Reading a nanobody interface, edit by edit

The starting design is a nanobody that rests all three of its binding loops, CDR1 to CDR3, against a DUF3887 domain-containing protein from Chryseobacterium.

Target: MEFLKFLEKLKISDFAGARNILAERIKVSATDDVLKTLAGSIHLDKNIEIFMTGFQITDNGNQYPMVQFKYTDDISPPKEVISVLFDENGNILGIKPMKQLN

Starting nanobody: QVQLVESGGALVQPGGSLRLSCAASGFTFSINVMRWYRQAPGKEREWVAAISPKGDYTTYEDSVKGRFTISRDDARNTVYLQMNSLKPEDTAVYYCAAQRVPRDGGIPYSDDQQHWGQGTQVTVSS

Backbone model:
């Protein structure tokens, strides 16, 4: 799964390698500073699992597959999720760490 | 007041060259990814090229690689698109767009542009 490969690259601070996994169109947004901030905003040493799958409709009407991940040691419903958007080739189009509020 | 103003669109013959400019005002240019899009008659708008905030990474749609070059001049708040070896299929309205890089740990979708220009017409015809 491309997202797990992406996280492994972040874990070892291989930001060029992480960027190469992303869809070409968003690589310019994934600067080293952005990737460092993302790495600090998630728990890279925890295991994740799929929590939810679906589709995201963007502002221009495009529909992309979306997967939300949760940490395996989180509660139900989870306090934290990571939403990941994919293109038709399985390349990552976006990553959004989110905190859930009850 | 935010503005993106494209210019430089013209009628050119196949094989010709053209340079587009996009002048920006009203926002912090240096923290935005700048992109060019185009929309041909009867087609959806498609991205063409993008340049990182520092200008150190550029990327292109496959059909324009090697022919088009995106650049930025932060002193002038301007992004450029140099178009060489133009083909009839490059005929379109060209738009520039700006996307602010978030500070909250996300990587935004390429569809999340905050600002758009009005477009400039490029026509490649004999």
């Amino acid at each position: 799964m491309e997202f797990l490969k992406f996280l492994e690259k972040l874990k070892i601070s291989d930001f060029a390698g992480a960027r190469n996994i992303l869809a070409e169109r968003i690589k310019v947004s994934a600067t080293d500073d952005v990737l460092k901030t993302l790495a600090g905003s998630i728990h890279l040493d925890k295991n994740i699992e799929i929590f939810m799958t679906g589709f995201q409709i963007t502002d221009n009407g495009n529909q992309y597959p979306m997967v939300q991940f949760k940490y395996t040691d989180d509660i139900s419903p989870p306090k934290e999720v990571i939403s990941v958007l994919f293109d038709e080739n399985g390349n990552i189009l976006g990553i959004k760490p989110m905190k859930q509020l009850n | 007041q935010v503005q993106l103003v494209e210019s430089g669109g013209a009628l050119v013959q196949p094989g010709g060259s053209l340079r587009l400019s996009c002048a920006a005002s009203g926002f912090t240019f240096s923290i935005n990814v700048m992109r060019w899009y185009r929309q041909a008659p009867g087609k959806e708008r498609e991205w063409v090229a993008a340049i990182s905030p520092k200008g150190d990474y550029t990327t292109y749609e496959d059909s324009v690689k090697g022919r088009f070059t995106i650049s930025r001049d932060d002193a002038r708040n301007t992004v450029y698109l140099q178009m060489n070896s133009l083909k009839p299929e490059d005929t379109a309205v060209y738009y520039c767009a700006a996307q602010r890089v978030p500070r909250d740990g996300g990587i935004p979708y390429s569809d999340d542009q905050q600002h758009w220009g009005q477009g400039t017409q490029v026509t490649v015809s004999s």

Every structure and outcome here comes from calculation, not experiment. Residues are numbered sequentially along each chain, not by an antibody scheme.

The binder's Val33, Ala50, Ser52 and Tyr57 gather around Val28 on a target helix, while its Arg35, Trp47 and Ser110 meet target Arg25. In CDR3, Ile107 and Tyr109 reach the target's strands. This design is the first running best, and each round edits whichever design holds that place.

Round 1. CDR3's Asp111 touches and hydrogen-bonds to target Thr58. What does the longer acid of D111E do?

Prediction: Binding is about unchanged, and the starting design stays. Glu111 only grazes target Asp59 and Asn60, which suggests that the Thr58 bond matters little.

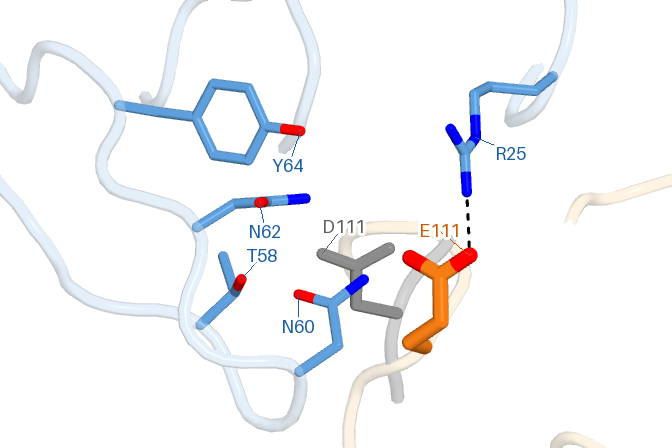
D111E near target Arg25, Thr58 and Asn60, with the old side chain gray, the new one orange and target residues blue. Only one of the repeated predictions is pictured each time, with dashes for its possible hydrogen bonds; the text goes by what most predictions agree on, which may be fewer bonds.

Round 2. Binder Arg35, in CDR1, bonds to the backbone of target Arg25. In CDR3, Gly106 skims the surface, and Ile107 touches target Leu38 and Ile95, pairing backbones with the latter. How does R35K/G106L/I107V fare?

Prediction: Predicted binding is far weaker, and the edits are dropped. The pose shifts, with Leu106 taking over the bond to target Ile95, Val107 nearly disengaged and Lys35 lacking a steady partner. The blame cannot be divided among them.

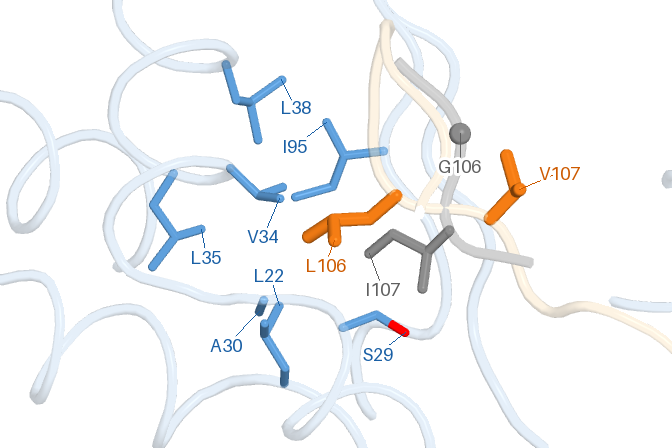
G106L/I107V near target Leu22, Val34 and Ile95, with the old binder overlaid on the new pose.

Round 3. CDR2's Tyr57 lies against target Lys27 and Val28, CDR3's Asp104 brushes target Thr37, and binder Asp111 holds target Thr58. What follows from Y57L/D104N/D111E?

Prediction: Predicted affinity increases, making this the running best. Leu57 and Asn104 keep the old contacts, while Glu111 forms a salt bridge with target Arg25, and binder Thr59 gains a bond to the backbone of target Glu24. Since D111E alone was neutral, the gain probably needs at least one of the other edits.

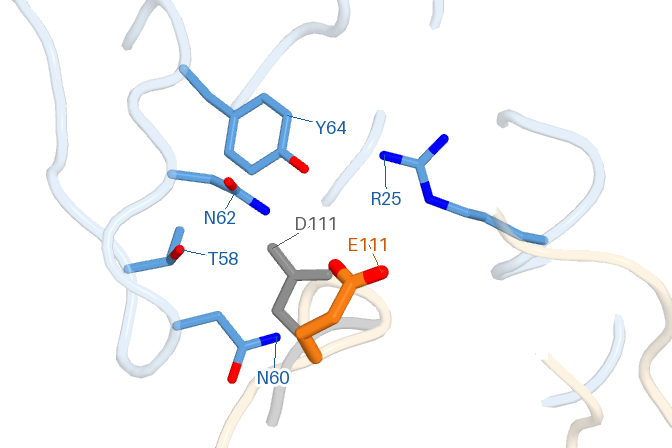
D111E with target Arg25, Thr58 and Tyr64.

Round 4. CDR1's Val33 sits against target Val28 and Ser29. What happens when V33L enlarges it?

Prediction: The design is less likely to bind, by the model, so valine stays. Leu33 touches the same pair, and may simply fit the space less comfortably.

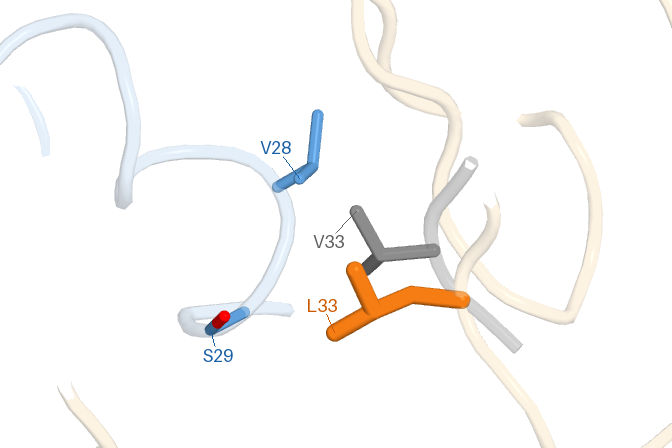
V33L beside target Val28 and Ser29.

Round 5. Binder Glu111 pairs with target Arg25. What if E111Y puts an aromatic ring there?

Prediction: Predicted affinity decreases, and glutamate is retained. Tyr111 lies against target Thr58, Tyr64 and Leu85, but the salt bridge goes and binder Tyr109 loses target Thr58 and Leu93. The two rings may compete for one patch.

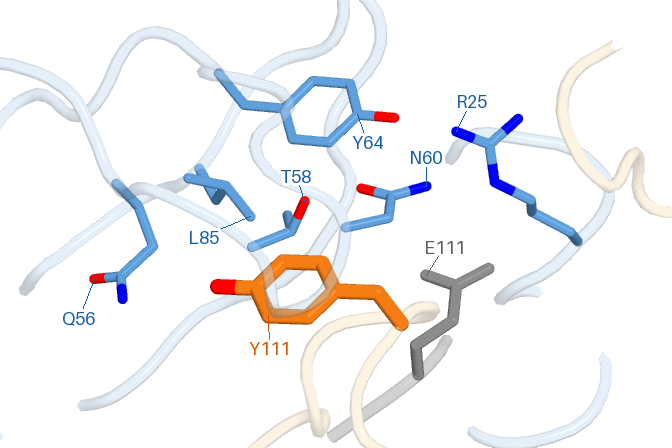
E111Y among target Arg25, Thr58, Tyr64 and Leu85.

Round 6. CDR3's Ser110 touches and hydrogen-bonds to target Arg25. How does S110D change things?

Prediction: Predicted binding is stronger, and the edit joins the running best. Asp110 keeps the packing and makes a salt bridge with that arginine. With no other contact changing, charge pairing is the likely cause.

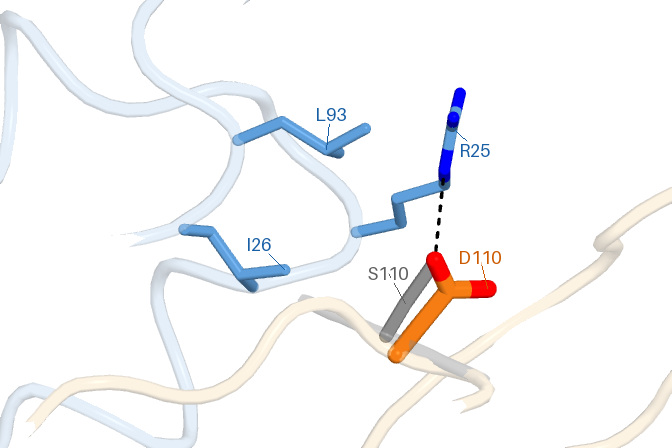
S110D beside target Arg25, Ile26 and Leu93.

Round 7. Binder Asp110 now pairs with target Arg25. Does the extra carbon of D110E matter?

Prediction: Predicted affinity decreases, so aspartate stays. Glu110 makes the same contacts, which leaves the loss unexplained, though a more flexible side chain can cost more to hold still.

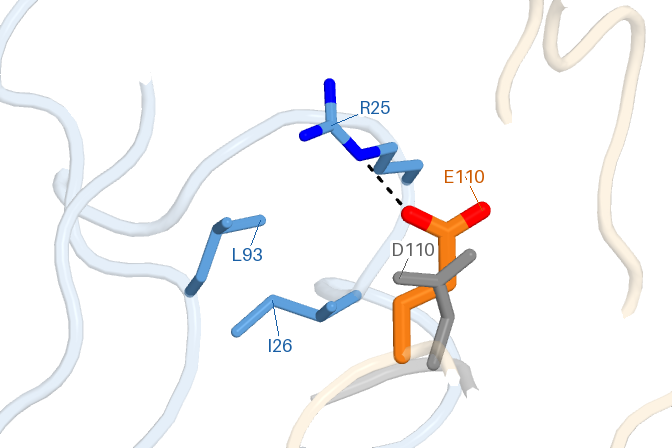
D110E beside target Arg25, Ile26 and Leu93.

Round 8. CDR2's Pro53 now only grazes target Val28. What comes of P53V?

Prediction: The design is about as likely to bind, by the model, and proline remains. Val53 has no lasting contact. Binder Lys54 gains a salt bridge to target Asp33 while binder Ile107 loses target Leu38, changes that may offset each other.

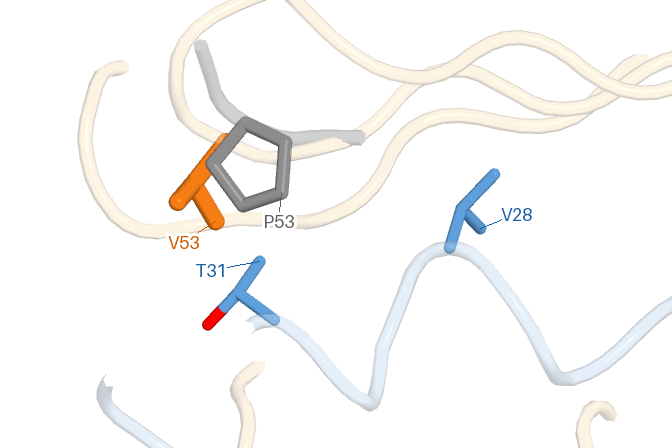
P53V near target Val28 and Thr31.

Round 9. Binder Leu57 now rests on target Arg19 and Val28. What does the polar side chain of L57Q do?

Prediction: Predicted affinity holds level, and leucine stays. Gln57 keeps only the Arg19 contact, so touching target Val28 from here seems dispensable.

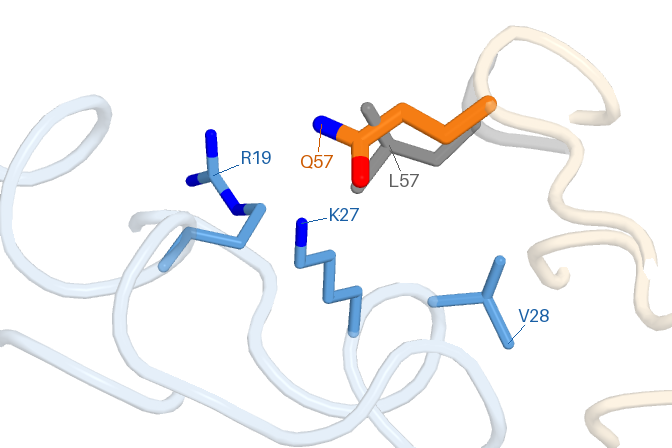
L57Q near target Arg19, Lys27 and Val28.

Round 10. Binder Arg35 bonds to target Ser29 and the Arg25 backbone, binder Ile107 holds target Leu38 and Ile95, and binder Tyr109 covers target Thr58, Leu85 and Leu93. Where does R35F/I107L/Y109V lead?

Prediction: The design is far less likely to bind, by the model, and is set aside. Phe35 loses both hydrogen bonds, Leu107 trades target Leu38 for other neighbours, and Val109 touches what tyrosine did. The lost bonds are a plausible cause, but no edit is isolated.

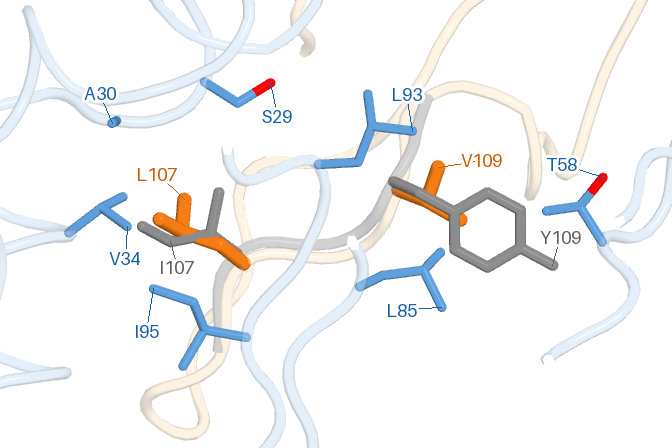
I107L/Y109V with target Val34, Thr58, Leu85, Leu93 and Ile95.

Round 11. Binder Ile107 meets target Leu38 and pairs backbones with target Ile95. What is the effect of I107S?

Prediction: Predicted affinity decreases sharply, so isoleucine stays. Ser107 still bonds to the backbone of target Ile95, but the Leu38 contact disappears. A hydrogen bond apparently cannot replace nonpolar bulk here.

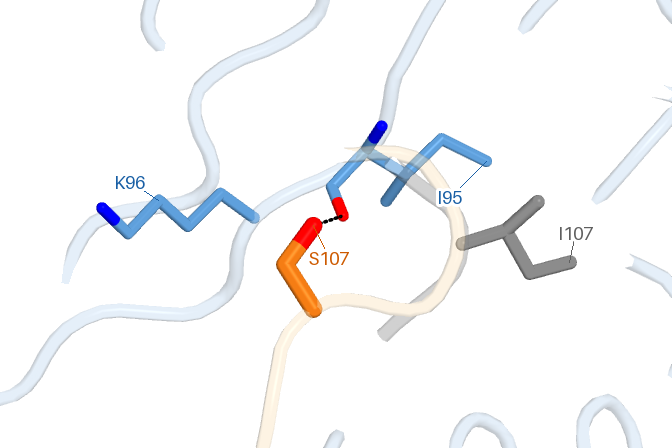
I107S near target Ile95 and Lys96, with the old binder overlaid on the new pose.

Round 12. CDR2's Ser52 touches target Val28. How does the nonpolar S52V fare?

Prediction: Predicted binding is much weaker, and serine remains. Val52 keeps that contact, but binder Val33 loses target Ser29 and binder Thr59 loses target Lys27. Either added bulk or the missing hydroxyl could be unsettling the site.

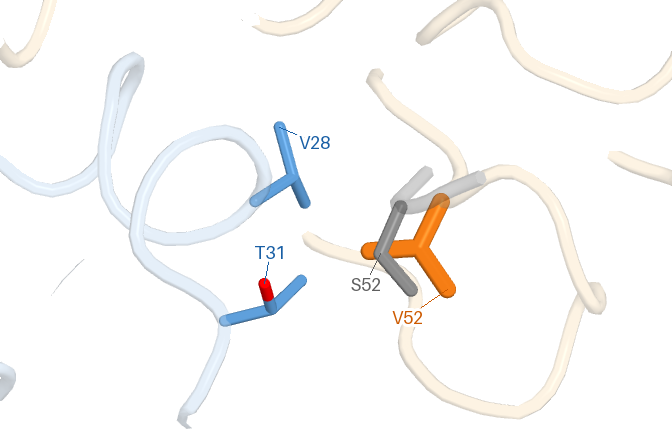
S52V beside target Val28 and Thr31.

Round 13. In CDR3, Pro108 skims target Ile26, Leu93 and Gly94, Tyr109 covers target Thr58, Leu85 and Leu93, and Asp110 pairs with target Arg25. What does P108L/Y109A/D110W bring?

Prediction: Predicted affinity decreases greatly, and none of the edits is kept. Leu108 bonds to the backbone of target Ile95, Ala109 hardly reaches the target, and Trp110 spreads over target Tyr64, Leu85 and Leu93. The new packing seemingly cannot repay the loss of the salt bridge and other established contacts.

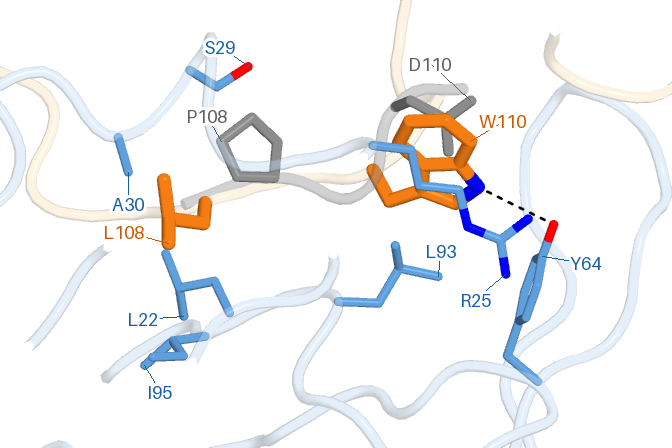
P108L/D110W among target Leu22, Arg25, Tyr64, Leu93 and Ile95.

Round 14. Binder Ser52 still lies against target Val28. What about S52T?

Prediction: Predicted binding is essentially the same, and serine stays. Thr52 keeps the contact. Threonine resembles valine in shape but has a hydroxyl, so round 12's loss probably reflects polarity more than size.

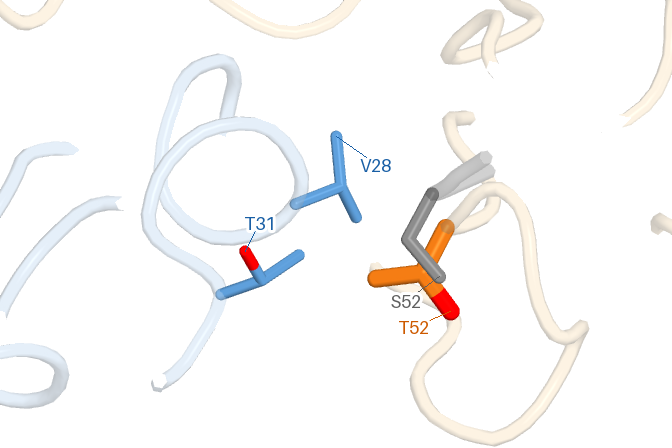
S52T beside target Val28 and Thr31.

Round 15. Binder Leu57 contacts target Arg19 and Val28. What happens when L57Y returns the original residue?

Prediction: The design is less likely to bind, by the model, so leucine remains. Tyr57 lies on target Lys27 and Val28, while binder Thr59 loses target Lys27 and its bond to the Glu24 backbone, bonding to that side chain instead. The ring may crowd its neighbour, and the result suggests that Y57L contributed in round 3.

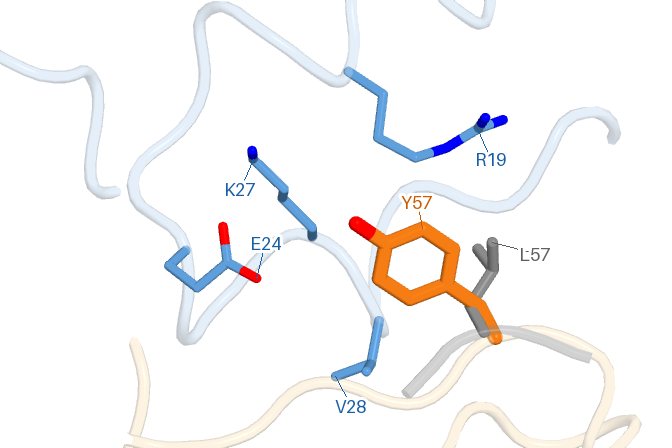
L57Y near target Arg19, Glu24, Lys27 and Val28.

Round 16. CDR2's Ala50 and Ser52 both touch target Val28, and binder Ile107 holds target Leu38 and Ile95. How does A50I/S52R/I107L turn out?

Prediction: The design is much less likely to bind, by the model, and is discarded. It cannot be placed reliably on the target, so there are no contacts to read. Crowding around target Val28 is only a guess.

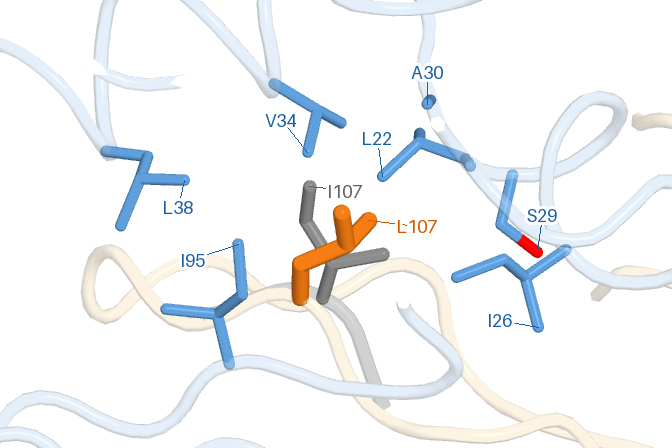
I107L with target Leu22, Val34, Leu38 and Ile95.

Round 17. CDR3's Asp112 has no consistent partner on the target. What does D112E do?

Prediction: Predicted affinity increases, and the edit enters the running best. Glu112 forms a salt bridge with Lys96 on a target strand, probably because the extra carbon brings its charge within reach.

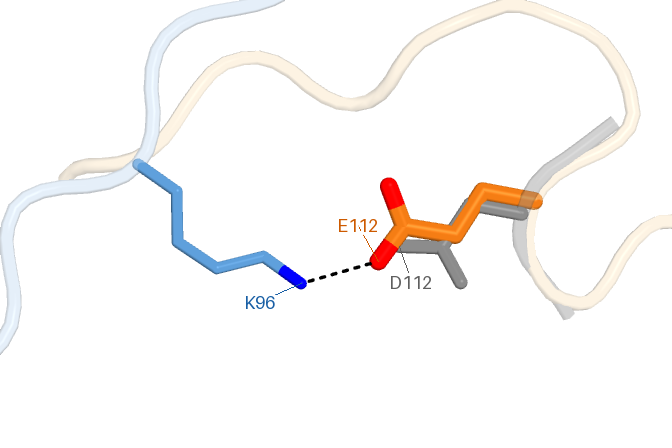
D112E with target Lys96.

Round 18. Binder Pro108 lightly brushes target Ile26, Leu93 and Gly94. What follows from P108S?

Prediction: Predicted binding is weaker, so proline stays. Ser108 makes similarly faint contacts, which explain little. Proline's rigid ring may help hold CDR3 in shape.

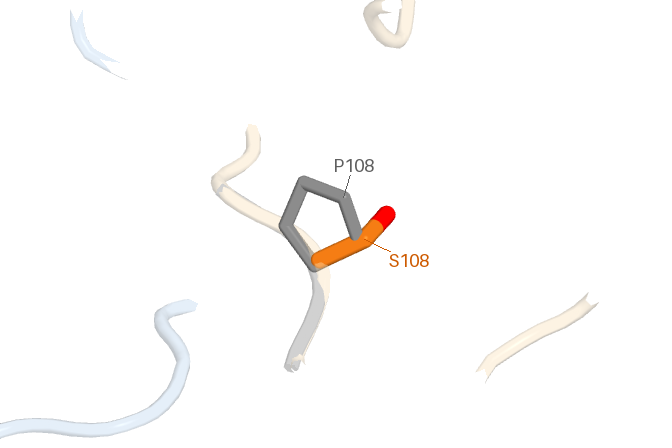
P108S, with no target residue near enough to draw.

Round 19. Binder Tyr109 lies over target Thr58, Leu85 and Leu93. What happens when Y109F removes its hydroxyl?

Prediction: Predicted binding is far weaker, and tyrosine is kept. Phe109 retains both leucines but loses target Thr58. The hydroxyl seems to suit this polar edge of the patch, though the contact change hardly explains so large a loss.

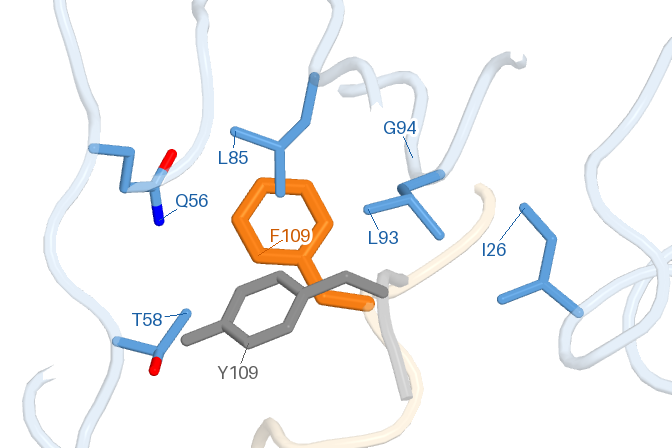
Y109F among target Thr58, Leu85 and Leu93.

The best design overall carries Y57L/D104N/S110D/D111E/D112E. Its predicted binding is far stronger than the starting design's, and its interface is modelled with confidence.

Final nanobody: QVQLVESGGALVQPGGSLRLSCAASGFTFSINVMRWYRQAPGKEREWVAAISPKGDLTTYEDSVKGRFTISRDDARNTVYLQMNSLKPEDTAVYYCAAQRVPRNGGIPYDEEQQHWGQGTQVTVSS

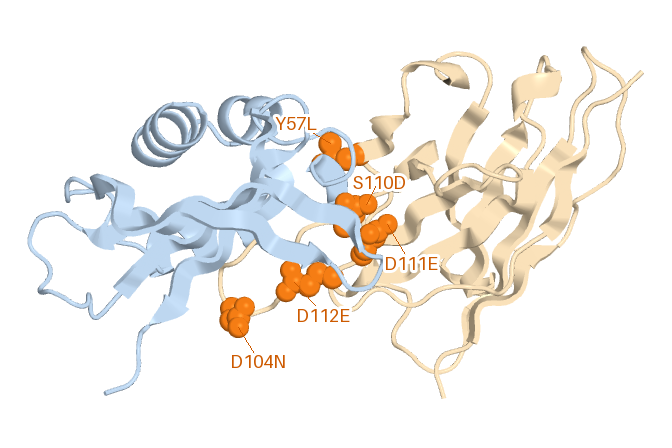
The final complex, with the target pale blue, the binder pale orange and side chains that differ from the start as orange spheres.

Against this target, the predictions favor CDR3 acids of matched length: a short Asp110 for target Arg25 and a longer Glu112 for target Lys96. Binder Glu111, which ends up hydrogen-bonded to target Asn60, is preferred to tyrosine. Beside these, they favor a nonpolar Ile107 against target Leu38 and the Ile95 backbone, a rigid Pro108, and Tyr109, hydroxyl included, over target Thr58, Leu85 and Leu93.

Around target Val28, they favor a compact binder surface of Val33, Ala50 and serine or threonine at 52, with leucine or glutamine at 57. Binder Arg35 bonds to the target and looks worth keeping, although it and Ala50 change only alongside other edits. The predictions argue against extra bulk at binder position 33, tyrosine at 57, a small polar residue at 107, and removing the hydroxyl at 52 or 109.